# A nanobody interface on a bacterial CMP deaminase

The nanobody covered a largely helical surface near the N-terminus of a bacterial CMP deaminase, together with an adjoining loop. That surface mixed charged side chains with a hydrophobic patch.

Target sequence: MNDKWDFRFLDVAQSISKWSKDPSTKVGAVIVDNNRRIVSTGYNGFPRLVEDAAERYNNRDEKLEMIIHGEINAIVFAKRDLADCTLYTYPLMPCSRCAAIVIQAGITRVVAPDHRINKQFERWNRSFDRSREMFREAGVAVDLIPFELYNQCT

Starting nanobody: QVQLVESGGGLVQPGGSLRLSCAASGSGAIFFTMGWYRQAPGEQRESVASMNLAGLIRYADSVKGRFTISRDNAKNTVALQMNSLKPEDTAVYYCHALAVLGGLLDEYWGQGTQVTVSS

Co-folded model of the target and the binder:
């Protein structure tokens, strides 16, 4: 684990997450190749050319039907093979539905903040446990970083 | 290609103030995080303050409440206002940036500027 560069790419993902219009959870994603080259980025939002009006984001049922997760946007926008790439997501690792797509995209490593040290995400633990199970079976490395504590030290 | 230019260092008495400035340039570069490190003689270089492109600020515990970082994203400049300076703040201060150029994220450093706090 290269905590310095993993931290730095998570910091980029956090910067990207702020572009999301989602009033609840703003997600940023960065896909990186073996040479620290950024292949793609994404944040959660409605599809391109779909009206992204604030009232749609504030209507929970409508939002959940139309929103694309940040990691999925990053995968789609890459427009290339993602074999041997690392996916960085902020503030959370991929949920179980997104983890399946991450695997099918050929991504071999996922890095995210360690959700287990932040109780506000505790309700998602079952989905994240399923994600970790699928990643383990598929041979996808998962590195959960104590990002909040690490930031205070660097 | 990427160049960081610092200014504003000097000698100041304890309790005094200094303002450091850094201008970043590089055609085609996107500067994500900009900030300041410092290194005192015989010590490791340590992070002092940083601000990412979205405006998230981080300070070392030793400088919280005394130092204020600010950033102009349009000009790619970052400044560090240092108040209530102490002798232990004496160090070479380096502008630091994380930037993407040609798709590659890398770190870049300024030349360093000396800050000396002494009676």
């Amino acid at each position: 684990m290269n905590d310095k560069w993993d931290f730095r790419f998570l910091d980029v993902a956090q910067s990207i997450s702020k572009w999301s219009k989602d009033p609840s959870t703003k997600v940023g994603a960065v896909i990186v190749d073996n040479n620290r080259r950024i292949v793609s980025t994404g944040y959660n939002g409605f599809p391109r050319l779909v009206e992204d009006a604030a009232e749609r984001y504030n209507n929970r049922d409508e939002k959940l039907e139309m929103i694309i997760h940040g990691e999925i946007n990053a995968i789609v926008f890459a427009k290339r093979d993602l074999a041997d790439c690392t996916l960085y997501t902020y503030p959370l690792m991929p949920c179980s539905r997104c983890a399946a797509i991450v695997i099918q995209a050929g991504i071999t490593r996922v890095v995210a903040p360690d959700h287990r040290i932040n109780k506000q995400f505790e309700r998602w633990n079952r989905s994240f446990d399923r994600s970790r199970e699928m990643f383990r079976e598929a041979g996808v490395a998962v590195d959960l970083i104590p990002f909040e504590l690490y930031n205070q030290c660097t | 290609q990427v160049q960081l230019v610092e200014s504003g260092g000097g000698l100041v008495q304890p309790g005094g103030s200094l303002r450091l400035s850094c201008a970043a340039s590089g055609s085609g570069a996107i500067f994500f995080t900009m900030g300041w490190y410092r290194q005192a003689p015989g010590e490791q270089r340590e992070s002092v303050a940083s601000m990412n492109l979205a405006g998230l600020i981080r300070y070392a515990d030793s400088v919280k409440g005394r130092f204020t970082i600010s950033r102009d994203n349009a000009k790619n400049t970052v400044a560090l206002q240092m108040n209530s300076l102490k002798p232990e703040d004496t160090a070479v201060y380096y502008c630091h940036a994380l930037a993407v150029l040609g798709g590659l994220l890398d770190e870049y450093w300024g030349q360093g500027t000396q800050v000396t706090v002494s009676s």

Residues were numbered sequentially along each chain, not by an antibody scheme. Nothing was measured in the laboratory: the structures were computed, and each effect was called from the predicted interface. Every variant was built on and compared with the baseline, the best design up to that point.

## Contacts along the target helix

The binder mutations R58K+D106Y were evaluated first, and the variant was predicted to bind far more loosely than the baseline. Arg58 had formed a salt bridge with target Asp11, and Asp106 one with target Arg36. Lysine keeps the charge with less reach, whereas tyrosine gives it up. No reliable complex emerged, and the two effects could not be separated.

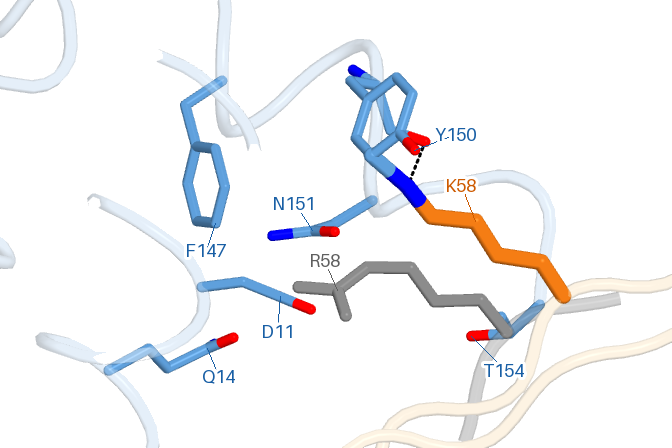
R58K near target Asp11, Gln14 and Phe147, with the old side chain in gray, the new one in orange and target residues in blue. Each close-up shows one of several predicted models, with close polar atoms joined by dashes; the text counts only contacts that most of the models share.

T33D+L98F weakened predicted affinity. Phe98 kept the leucine's contact with target Arg8 and also reached target Asp11. At position 33, however, a hydrogen bond to that aspartate gave way to a nearby negative charge, suggesting repulsion.

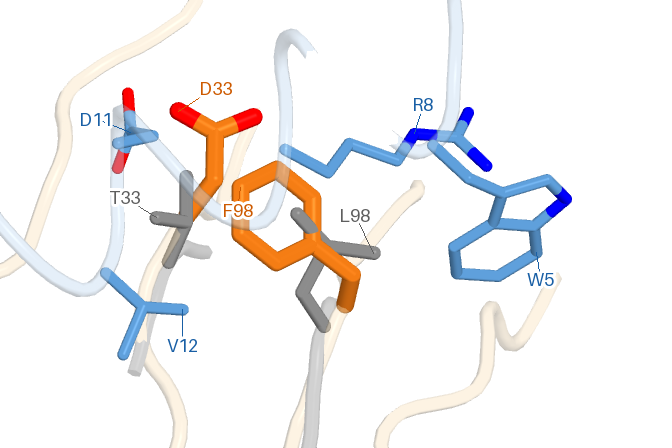
T33D+L98F with target Trp5, Arg8, Asp11 and Val12.

When L56P+L98M was introduced, modelled binding was greatly weakened. The binder's Leu56 had rested against target Gln14, and Leu98 against target Arg8. Proline constrains the backbone and methionine is more flexible than leucine, but without a dependable structure neither could be singled out.

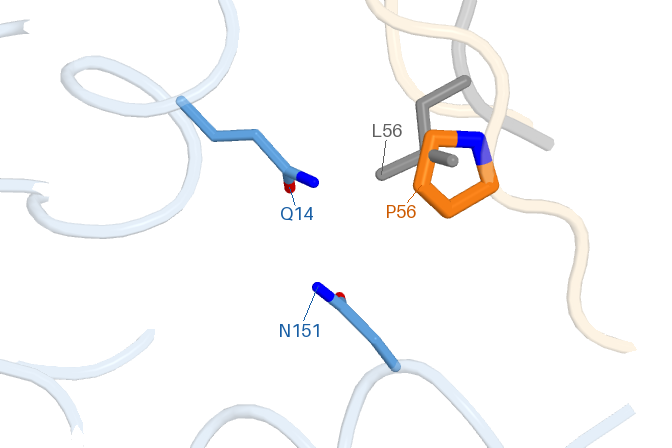
L56P with target Gln14 and Asn151.

The F32S+T33G variant was a looser predicted binder and could not be placed with confidence. It lacked both the ring that had covered target Val12 and Ser15 and the hydroxyl that had bonded to target Asp11. Together, these losses probably left CDR1 little to hold the helix with.

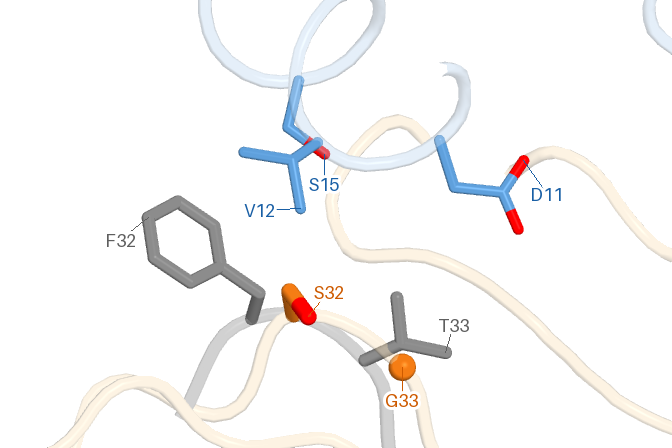
F32S+T33G with target Asp11, Val12 and Ser15.

## CDR3 and the neighbouring CDR1 residues

L105Q sharply reduced predicted affinity. The binder's Leu105 had sat against target Trp5, Phe9 and Val12 while its backbone hydrogen-bonded to that of target Arg36. The variant's binding mode was uncertain, but a polar amide would be expected to suit this hydrophobic patch poorly.

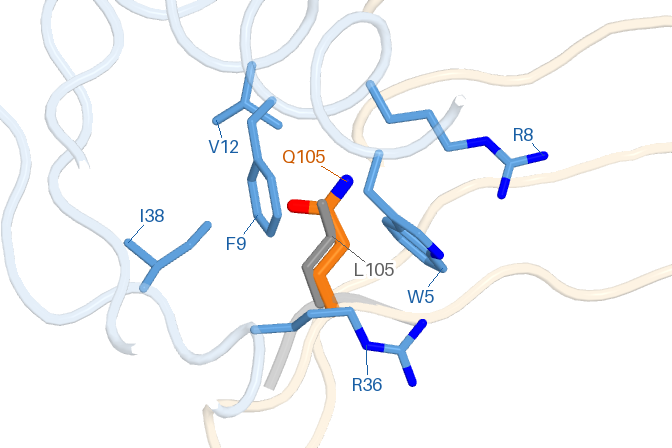
L105Q with target Trp5, Phe9, Val12 and Arg36.

With T33N+L98F, modelled binding improved, and the variant became the baseline. Asn33 preserved the hydrogen bond to target Asp11, and Phe98 touched both that residue and target Arg8, although the binder's Glu107 no longer lay closely against Arg8. This variant differed from T33D+L98F only at position 33, so a neutral amide was favored over an acid there. The gain over the starting design could not be assigned to either mutation alone.

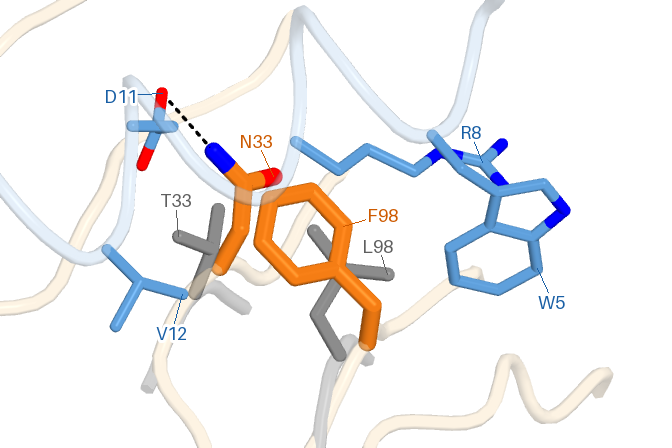
T33N+L98F with target Trp5, Arg8, Asp11 and Val12.

F32A+L105M gave a looser predicted binder. Met105 retained the hydrophobic patch and the backbone bonding to target Arg36, but Ala32 only grazed target Asp11 and Val12. Nearby contacts rearranged: the binder's Arg58 replaced Asn52 in bonding to target Gln14, for example, and Leu104 lost touch with target Arg36. The missing ring was a plausible cause, though it was not tested alone.

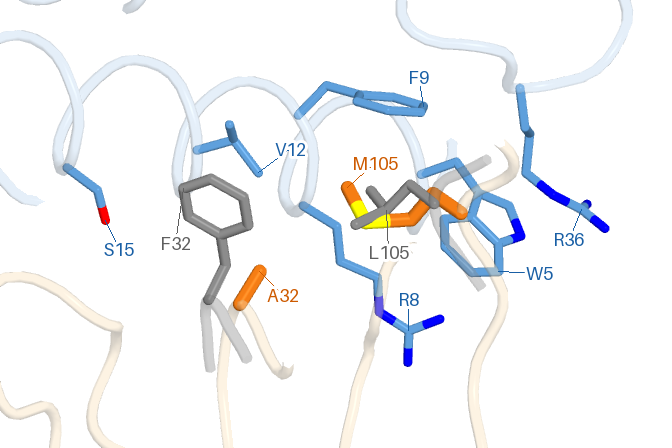
F32A+L105M with target Trp5, Phe9, Val12, Ser15 and Arg36.

G103A greatly increased predicted affinity and was carried into the baseline. This CDR3 residue formed a backbone-to-backbone hydrogen bond with target Ile38 both before and after, so the contacts did not explain the gain. Alanine is less flexible than glycine and may have steadied the loop in its bound shape.

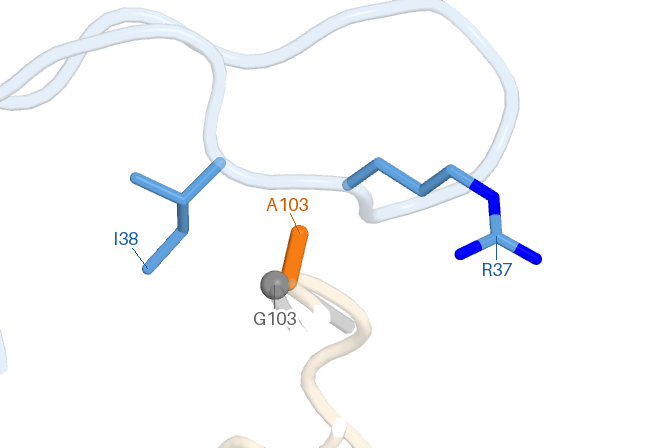
G103A with target Arg37 and Ile38.

## CDR2 and the Arg8–Asp11 region

When N52S+A103G was introduced, computed binding fell steeply and no trustworthy complex was obtained. The binder's Asn52 had hydrogen-bonded to target Asp11, Gln14 and Ser15, a network that the shorter serine might not span. Restoring Gly103 also undid the preceding gain, so the cost of the serine itself remained unknown.

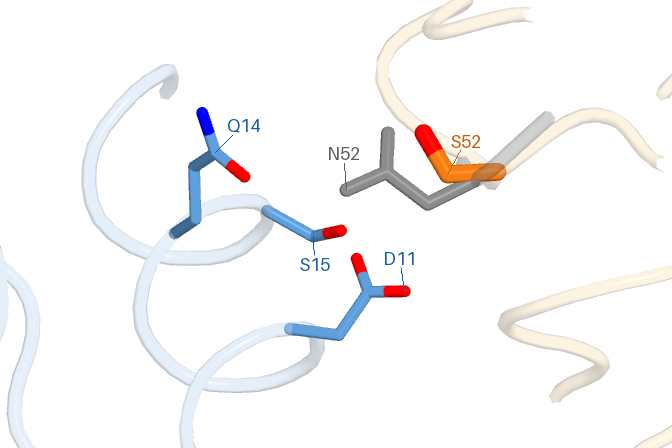
N52S with target Asp11, Gln14 and Ser15.

The F98K variant was predicted to bind much more weakly, with no well-defined placement. Phe98 had lain against target Arg8 and Asp11. Although lysine might pair with the aspartate, it removed the ring's broad surface and probably brought a positive charge close to the arginine.

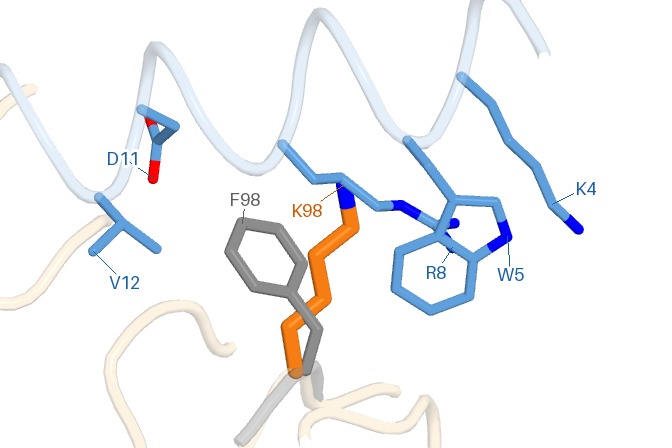
F98K laid onto the earlier design's pose, with target Lys4, Trp5, Arg8, Asp11 and Val12.

A54H+F98H also lowered predicted affinity by a large margin. The binder's small Ala54 had fitted against target Ser15 and Lys18, where histidine may have been too bulky, and His98 offered a smaller, more polar ring than phenylalanine. The modelled complex was too uncertain to show which mattered.

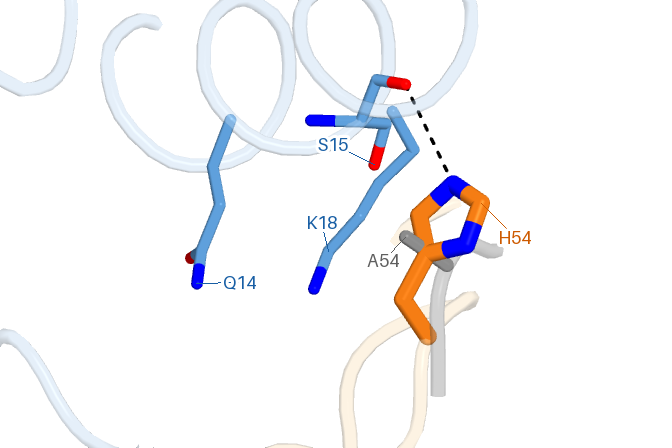
A54H with target Gln14, Ser15 and Lys18.

With F98S, modelled binding was weakened. Ser98 still touched target Arg8 but no longer Asp11, and the binder's Asn33 lost its hydrogen bond to that aspartate. Other contacts appeared without making up the difference, including a salt bridge from binder Arg58 to target Glu148 and a hydrogen bond from binder His96 to target Arg8. The phenyl ring therefore seemed to support neighbouring contacts as well as its own.

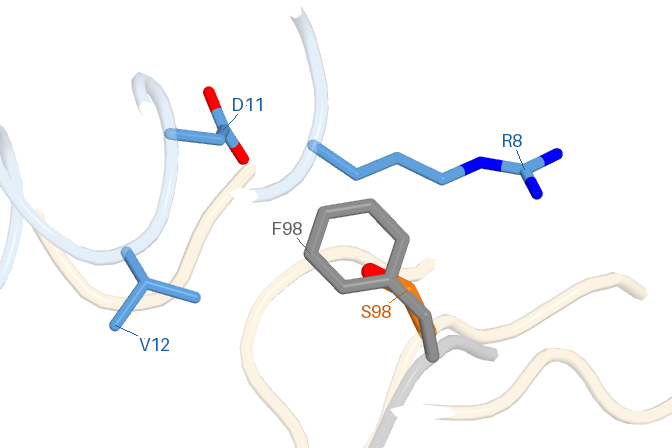
F98S with target Arg8, Asp11 and Val12.

## Around target Val12 and the Arg36 loop

F32L+L104V produced a far looser predicted binder, whose position could not be established. Phe32 had covered target Val12 and Ser15, and Leu104 had lain along target Arg36 and Arg37. Both replacements were hydrophobic but smaller, suggesting that size or shape mattered at one or both sites.

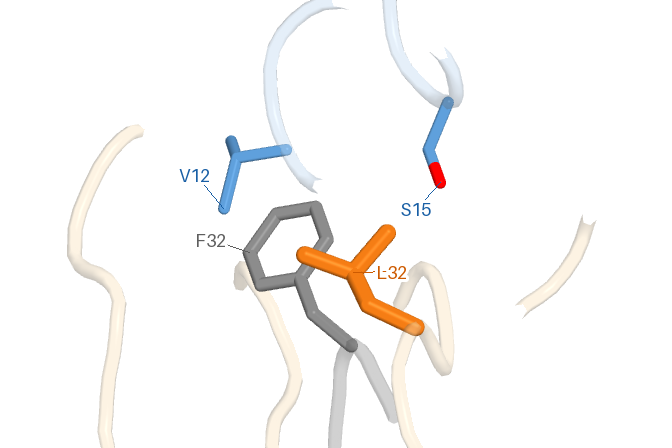
F32L with target Val12 and Ser15.

L105N strongly reduced predicted affinity and left the binding mode unresolved. Like glutamine earlier, asparagine substituted an amide for the leucine that had faced target Trp5, Phe9 and Val12. The two results pointed to a need for nonpolar character here.

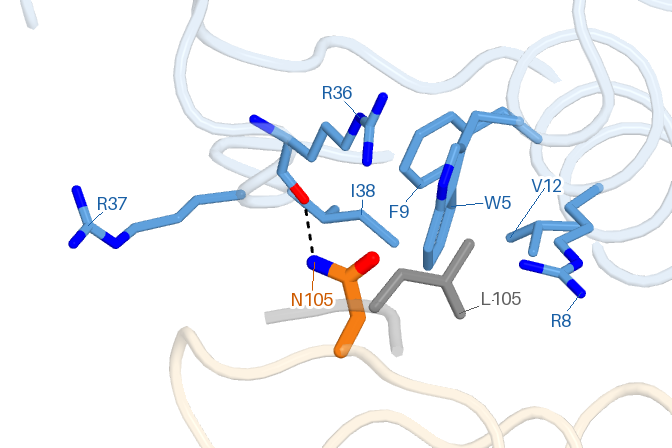
L105N with target Trp5, Phe9, Val12 and Arg36.

When F32G+D106S was introduced, computed binding was greatly weakened, again without a reliable structure. Gly32 had no side chain to offer target Val12 and Ser15, and Ser106 lacked the charge for a salt bridge with target Arg36. Either loss could have contributed.

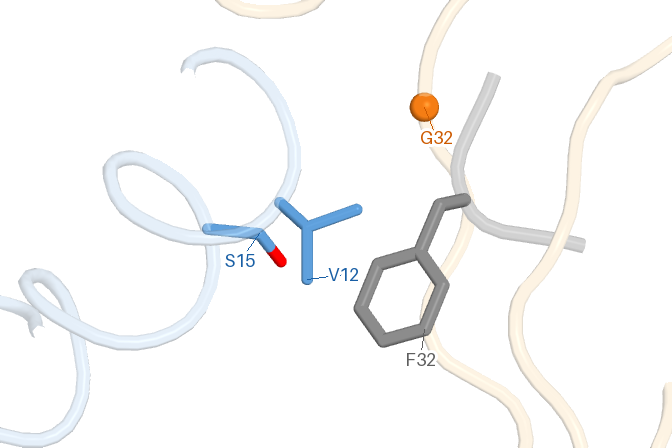
F32G with target Val12 and Ser15.

## What the target favored

The best design carried T33N+L98F+G103A. It was predicted to bind far better than the starting nanobody, and its interface was modelled with confidence.

Final nanobody: QVQLVESGGGLVQPGGSLRLSCAASGSGAIFFNMGWYRQAPGEQRESVASMNLAGLIRYADSVKGRFTISRDNAKNTVALQMNSLKPEDTAVYYCHAFAVLGALLDEYWGQGTQVTVSS

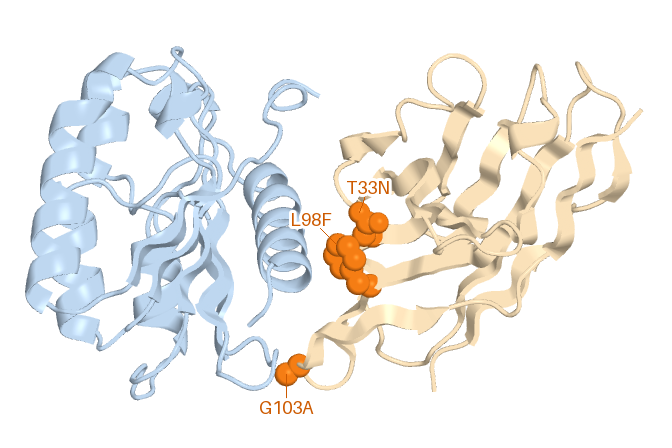
The whole final complex, with the target in pale blue, the binder in pale orange and side chains that differ from the start as orange spheres.

Along the target helix, the predictions favored a hydrophobic leucine at binder position 105 against Trp5, Phe9 and Val12, and phenylalanine at 98 against Arg8 and Asp11. At 33 they favored a neutral hydrogen-bonding partner for target Asp11. Phe32 also appeared worth keeping over target Val12 and Ser15: every variant that replaced it fared worse, though each carried a second mutation.

At the target loop, the predictions favored alanine over glycine at binder position 103, within a CDR3 stretch whose backbone bonded to target Arg36, Arg37 and Ile38. The binder's acidic Asp106 paired with target Arg36, and Glu107 with target Lys4 and Arg8. CDR2 supplied hydrogen bonds from Asn52 and close contacts from Ala54, Leu56 and Arg58, the last now against target Phe7. These supporting side chains were never changed singly, so their individual importance was less certain.

The clearest things to avoid, according to the predictions, were an acid at binder position 33, polar amides at 105, lysine or serine at 98, and a return to glycine at 103.